Q: The target is a type 1 glutamine amidotransferase domain-containing protein: MIKKEVQAMQQDVDKSDTFTADIFAEDADVSEYDALVLPGGTVNADTIRGNEKAHQIINAIHEAGKPLAVICHAPWVLINTGIAKGKTLTAYPTLQLDLENAGANYVDKTVQVDGNLITSRNPDDIPNFVDAIDKALS

The starting nanobody, numbered sequentially along its chain, is: QVQLQESGGGLVQAGGSLRLSCVASGRSISNSMIVWFRQAPGKERKFVAAIQDGEEYLAESVKGRFTISRDNAKNTVHLQMNSLKPEDTAVYYCHSLIGILIRRYWGKGTQVTVSS

Predicted structure:
Amino acid sequence: MIKKEVQAMQQDVDKSDTFTADIFAEDADVSEYDALVLPGGTVNADTIRGNEKAHQIINAIHEAGKPLAVICHAPWVLINTGIAKGKTLTAYPTLQLDLENAGANYVDKTVQVDGNLITSRNPDDIPNFVDAIDKALS
Amino acid sequence: QVQLQESGGGLVQAGGSLRLSCVASGRSISNSMIVWFRQAPGKERKFVAAIQDGEEYLAESVKGRFTISRDNAKNTVHLQMNSLKPEDTAVYYCHSLIGILIRRYWGKGTQVTVSS
Repeated sequence: MIKKEVQAMQQDVDKSDTFTADIFAEDADVSEYDALVLPGGTVNADTIRGNEKAHQIINAIHEAGKPLAVICHAPWVLINTGIAKGKTLTAYPTLQLDLENAGANYVDKTVQVDGNLITSRNPDDIPNFVDAIDKALS
Repeated sequence: QVQLQESGGGLVQAGGSLRLSCVASGRSISNSMIVWFRQAPGKERKFVAAIQDGEEYLAESVKGRFTISRDNAKNTVHLQMNSLKPEDTAVYYCHSLIGILIRRYWGKGTQVTVSS
């Protein structure tokens, strides 16, 4: 069953399994979306990075050239999807070695934009992260 | 989906205060990140403030002067703007940022004009 309504990711934070299933339901139509924004949280990021449906949707958004914005630990999924290879990006600092081993160029910046990929490190970066998303959607 | 309507702008002298409202219809915003942006004439739109899960995020230029709060009972987010300066003059817009953005629609915004 597709979830017809967009739910706030924080609504299901203490039910991360349910939240992941609701967002990445099998018949989500990427053409109905303008962008994809993935929040941080290590449990949420770890769940998403292992979810095959999440990979399909993330790849579809990225291949469509639509903004893909990932913050904090969420960039782990960029490794699993292969998107990280060759990209210049940032993330929560402890992900640096993981991303570099996956072929990314890690930088320590409040926000990094590489094509349609937008990345930031932690909640303190939210103002710059949100501005970059807004510019990409303009 | 969610429709957001800005209000509360006006003309105010420097040092004064205004309280902006962002009222949602169609869906509860209690679990959304709601963001205020502003755009001065001829300038890029810039982040002002956001609220998510009761946590406040503020642009450096407004820290200590602006606060953002949520009233879930009225499905409304407020931007309290104190100690206003002429450089705060802009049209203020509110938007919802949730994990998947289906469509963005910019409303008319609400004009804030700060005279010296």

A: All structures and binding outcomes here are computed, not measured.

Q: In the binder's CDR3, G99 grazes target V37, I102 grazes Y33 and D34, and R103 grazes D34. Does binding survive G99→D, I102→V and R103→S intact?

A: Yes, predicted binding is about the same, so the start remains the running best. The pose shifts, and V102 forms backbone hydrogen bonds with target D34 and A35 and rests against A35 and V37. D99 and S103 make only glancing contact.

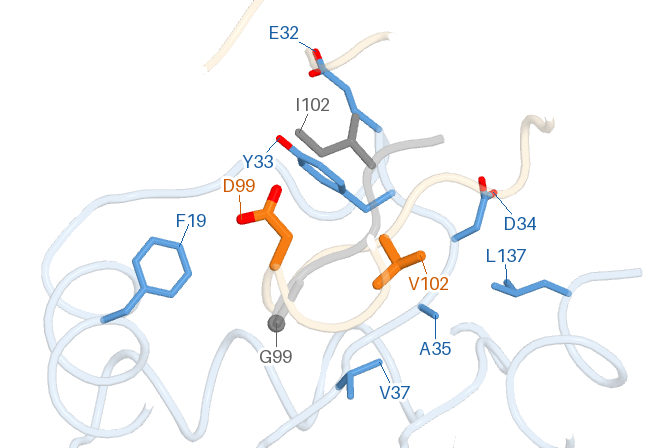
Binder I102→V and G99→D near target F19, D34 and A35, with old side chains gray, new ones orange and target residues blue. In every panel, a dashed line is a polar contact in that particular model; the description keeps to bonds found in a majority of the models.

Q: Binder R27 has no stable contact, L101 rests on target A35, and R104 touches L137 and hydrogen-bonds through its backbone to D34. What is expected from R27→L, L101→T and R104→P?

A: Probably diminished binding. The pose moves, T101 only brushes the target, and neither L27 nor P104 holds a contact. Proline lacks a backbone NH and threonine offers less nonpolar surface, so either could contribute.

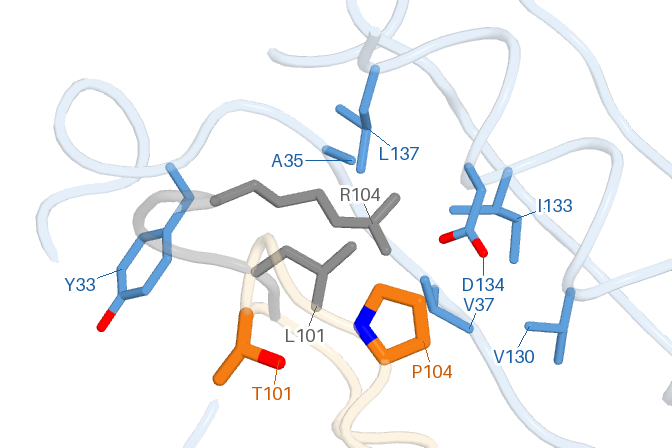
Binder L101→T and R104→P near target A35 and L137.

Q: How does pairing R27→L with G99→L, at the glycine grazing target V37, fare against the running best?

A: It is predicted to fare worse. L27 stays free, L99 brushes target M9, and binder M33 loses target I126. The added bulk may be what displaces the pose.

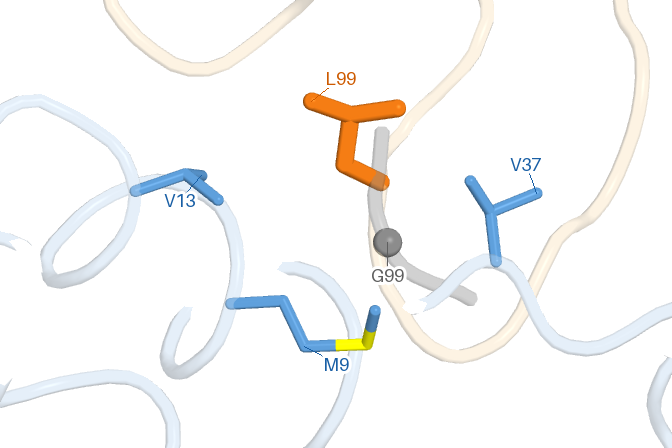
Binder G99→L near target M9, V13 and V37.

Q: Binder N31 brushes target Q11, V35 contacts V130, and D53 contacts Q10. True or false: N31→K, V35→L and D53→Y leave binding about equal?

A: False; predicted binding is far worse. No reliable pose emerges, so contacts cannot explain the loss.

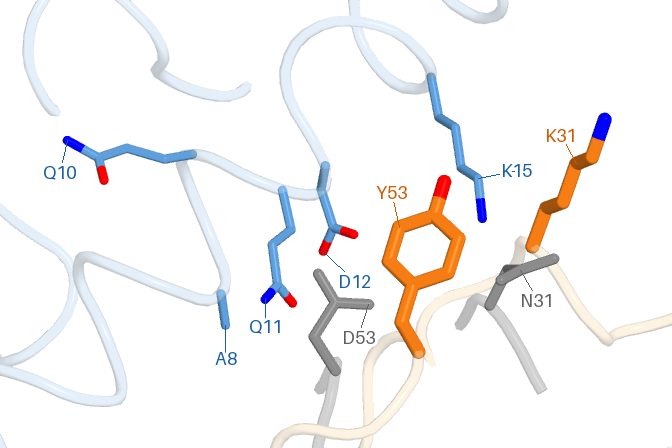
Binder D53→Y and N31→K, with target Q10 and Q11.

Q: What are V35→I, G99→L and R103→K likely to do, at binder positions facing target V130, V37 and D34 respectively?

A: Likely diminish binding greatly, again with no dependable pose. Both designs that enlarge V35 suffer, hinting at limited room, but neither isolates that substitution.

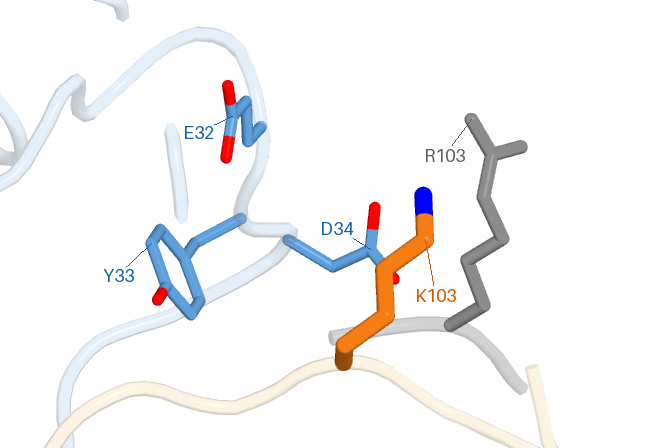
Binder R103→K, with target E32, Y33 and D34.

Q: M33 in the binder's CDR1 lies against target I126. Is it correct that M33→R outperforms the running best?

A: Incorrect; it is predicted to underperform severely and finds no convincing pose. Arginine probably brings a charge into a hydrophobic patch that cannot accommodate it.

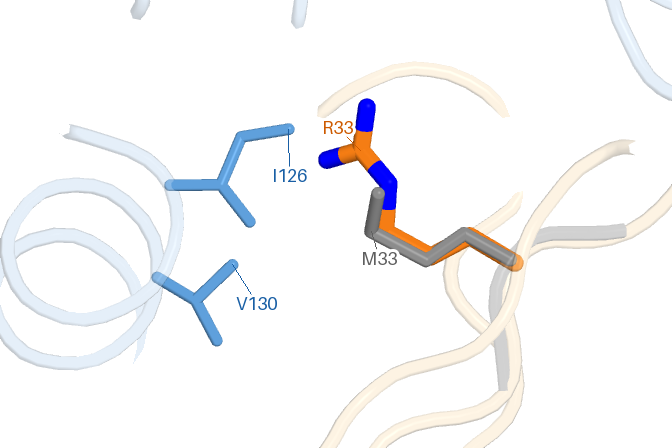
Binder M33→R, laid onto the earlier pose, near target I126 and V130.

Q: Binder I102 and R103 only skim the target's Y33–D34 loop. Does binding survive I102→R and R103→S?

A: Yes, and predicted binding improves greatly, making this the running best. In a shifted pose, R102 forms a salt bridge with target E26 and leans on Y33, while S103 hydrogen-bonds to D34 through backbone and side chain. Binder I98 and L101 gain target F19 and V37. Arginine plausibly suits this acidic edge, though the credit may be shared.

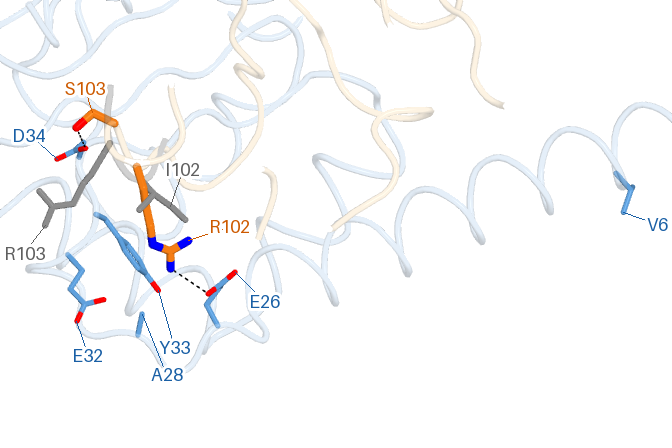
Binder I102→R and R103→S near target E26, Y33 and D34.

Q: Binder L101 now pairs its backbone with target D34 and A35 and contacts A35 and V37. What is the expected outcome of L101→I?

A: Probably improved binding, and it becomes the running best. I101 keeps those contacts, binder R104 gains a salt bridge with target E32, and I98 loses target F19. Beta-branched isoleucine favors an extended backbone, which may steady the pairing.

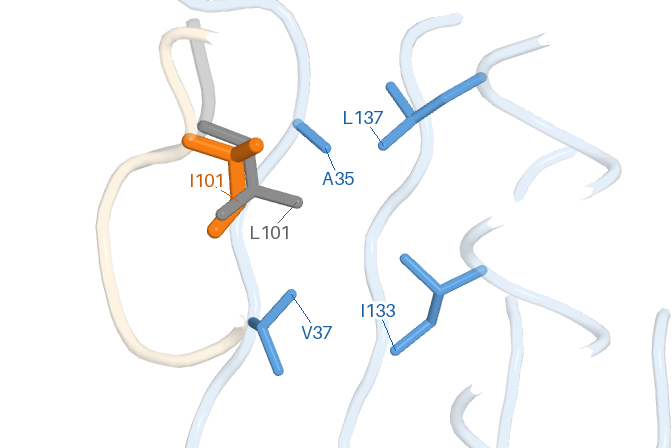
Binder L101→I near target A35, V37 and L137.

Q: Binder N31 is now free, Y57 in CDR2 covers target P123 and I126, and R102 leans on Y33. How does a design with N31→D, Y57→H and R102→Y fare?

A: Far worse, by prediction. H57 keeps both partners, D31 brushes target K15 and T18, and Y102 contacts E32 and Y33. However, binder R104 loses its salt bridge and W106 loses target L137. Removing a positive charge beside acidic residues may contribute.

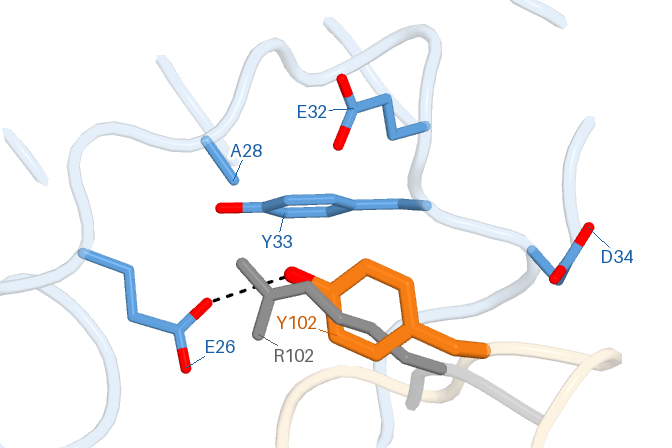
Binder R102→Y near target E26, E32 and Y33.

Q: True or false: Y57→M alone, over target P123 and I126, binds about as well as the running best?

A: False; modelled binding is worse. M57 retains target I126 but loses P123, and binder M33 loses target V130. A flat ring probably covers the proline better than a flexible chain.

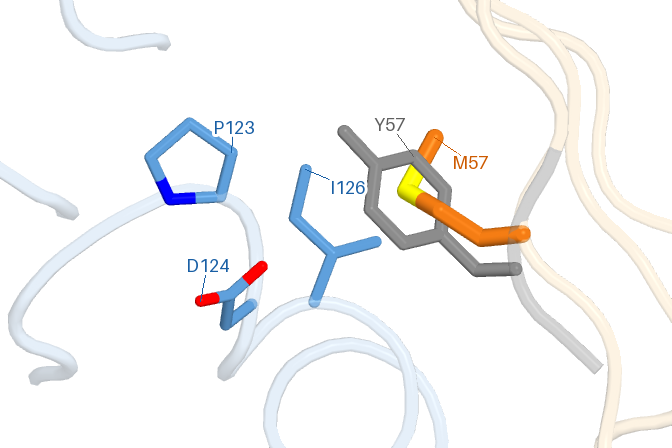
Binder Y57→M near target P123, D124 and I126.

Q: What's Y57→E likely to do at the same spot?

A: Likely diminish binding. E57 still reaches target P123 and I126, but its negative charge sits near D124, suggesting repulsion.

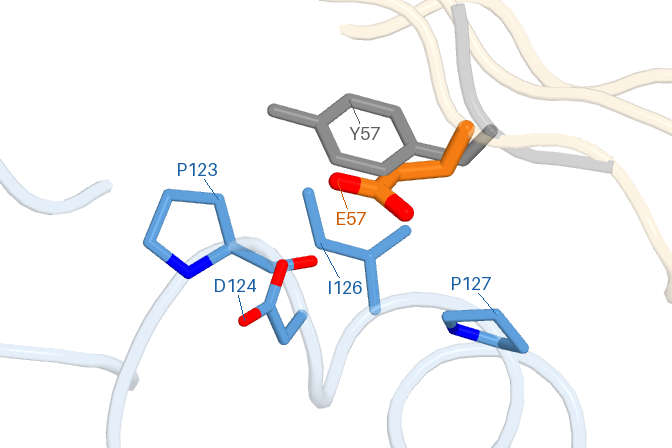
Binder Y57→E near target P123, D124 and I126.

Q: Binder E55 has no stable contact, I98 touches target P39, and I100 touches Y33. Is it correct that E55→H, I98→L and I100→L together outperform the running best?

A: Correct, by prediction, and this becomes the running best. H55 stays free, L98 adds target F19, and L100 adds L36, I57 and I61. Binder R102 takes over the E32 salt bridge from R104 and hydrogen-bonds to target Y33, while binder R45 bonds to target S138. Leucine's shape seems to fit these hydrophobic surfaces, though no substitution is isolated.

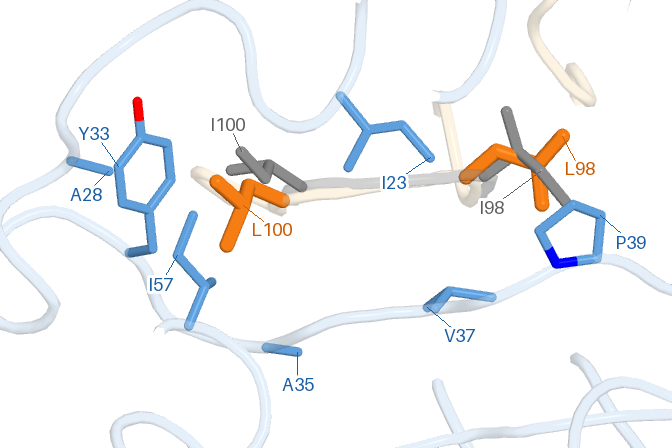
Binder I100→L and I98→L near target Y33, P39 and I57.

Q: With those leucines in place and binder I101 against target A35 and V37, does binding survive L98→Y, L100→I and I101→V intact?

A: No, it is predicted to weaken. Y98 loses target F19, I100 loses L36, I57 and I61, and V101 loses V37. New salt bridges elsewhere apparently cannot offset the reduced hydrophobic contact.

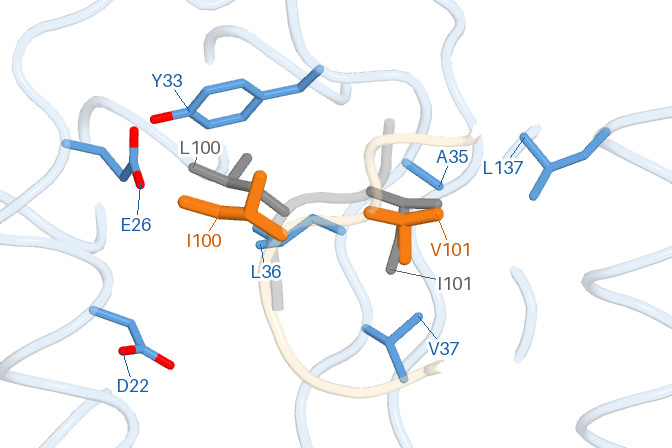
Binder L100→I and I101→V near target Y33, L36 and V37.

Q: Binder G99 now pairs its backbone with target V37. What is expected from G99→I?

A: Probably much weaker binding. I99 keeps the pairing and adds target F19, D22, I23 and L36, but binder L98 loses F19 and P39, and M33 loses V130. A bulky side chain here seems to dislodge its neighbor, so added contacts need not help.

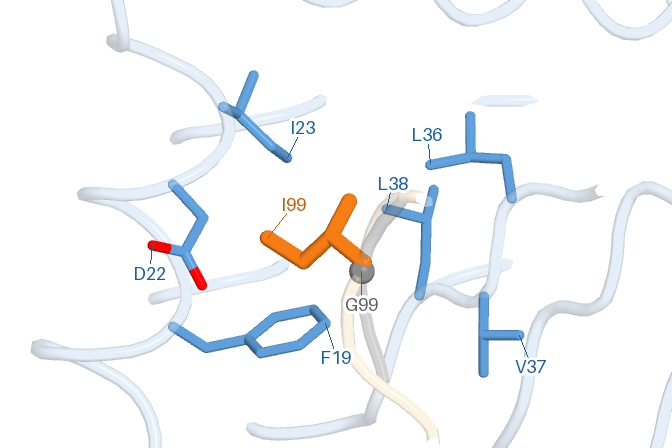
Binder G99→I near target F19, I23 and V37.

Q: Binder N31 grazes target D22, L98 spans F19 and P39, and L100 nestles among Y33, L36, I57 and I61. How does a design with N31→S, L98→W and L100→V fare?

A: It is predicted to fare worse. S31 is free, W98 trades target F19 for V37, I71 and F129, and V100 keeps only Y33. Valine is probably too short to fill leucine's place.

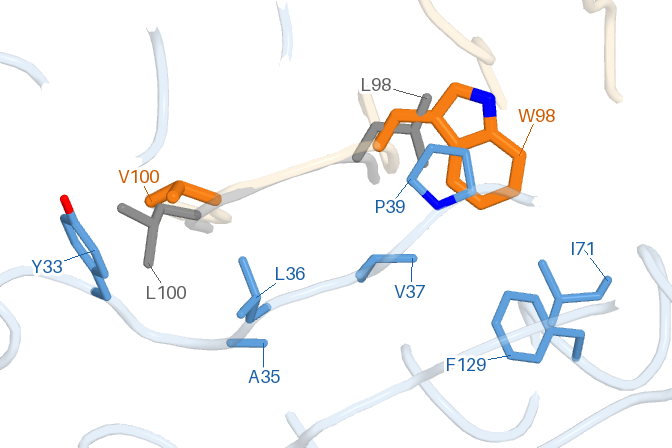
Binder L100→V and L98→W near target Y33, P39 and F129.

Q: Binder L97 touches target V130, R102 bonds to E32 and Y33, and S103 bonds to D34. True or false: L97→F, R102→P and S103→W leave binding about equal?

A: False; computed binding is far worse. F97 adds target I133, but P102 and W103 merely rest against Y33 and D34. Losing the salt bridge and hydrogen bonds is a plausible cause.

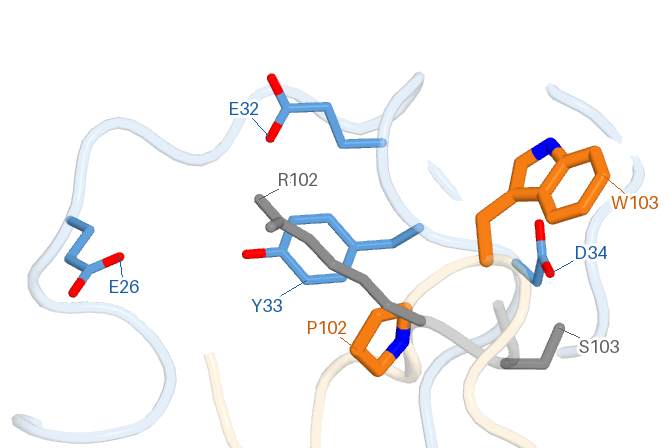
Binder R102→P and S103→W near target E32, Y33 and D34.

Q: Binder R27 and N31 skim target D22, while G99 pairs with V37. What are R27→H, N31→Y and G99→L likely to do?

A: Likely diminish binding sharply. H27 is free, Y31 meets target F19, and L99 keeps the pairing while contacting F19, I23 and P39. Binder R45 loses its packing against target D134, and R104 its hydrogen bond to E32. Crowding at position 99 may again be responsible.

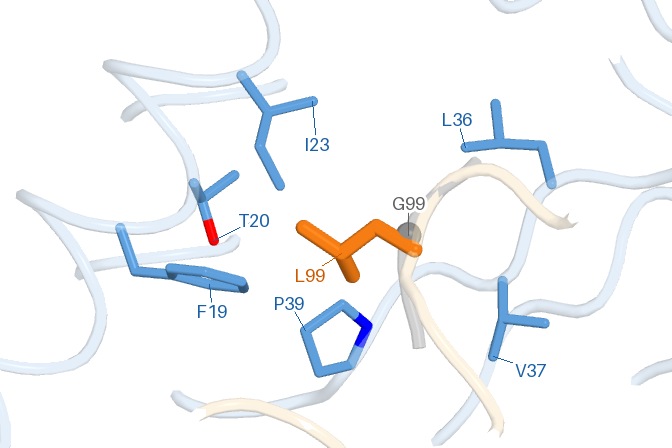
Binder G99→L near target F19, I23 and P39.

Q: Which design comes out best overall?

A: The one carrying E55→H, I98→L, I100→L, L101→I, I102→R and R103→S. It has a confidently modelled interface and is predicted to bind far better than the start: QVQLQESGGGLVQAGGSLRLSCVASGRSISNSMIVWFRQAPGKERKFVAAIQDGHEYLAESVKGRFTISRDNAKNTVHLQMNSLKPEDTAVYYCHSLLGLIRSRYWGKGTQVTVSS

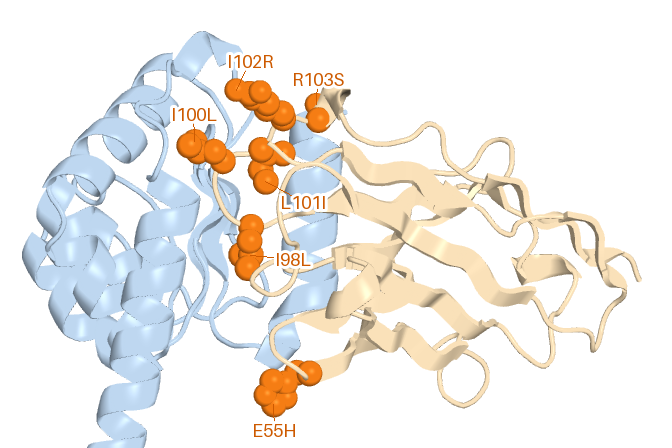
The final complex, with the target pale blue, the binder pale orange and side chains changed from the start as orange spheres.

Q: What does this target want from a binder?

A: The predictions favor a CDR3 that pairs its backbone with target D34, A35 and V37, using glycine at binder position 99 and isoleucine at 101. Leucines at 98 and 100 suit the adjoining hydrophobic surfaces, while arginine at 102 and serine at 103 complement target E32 and D34.

Binder M33, V35, F37, F47, Y57 and L97 supply nonpolar or aromatic cover for the target helix around I126 and V130. Framework E44 and R45 form salt bridges with target K135 and D134, though neither is varied here.

The predictions disfavor arginine at binder position 33, methionine or glutamate at 57, and bulky hydrophobic residues at 99. Less certainly, since these come with other substitutions, they also disfavor enlarging V35, beta-branching at 100, and proline at 102 or 104.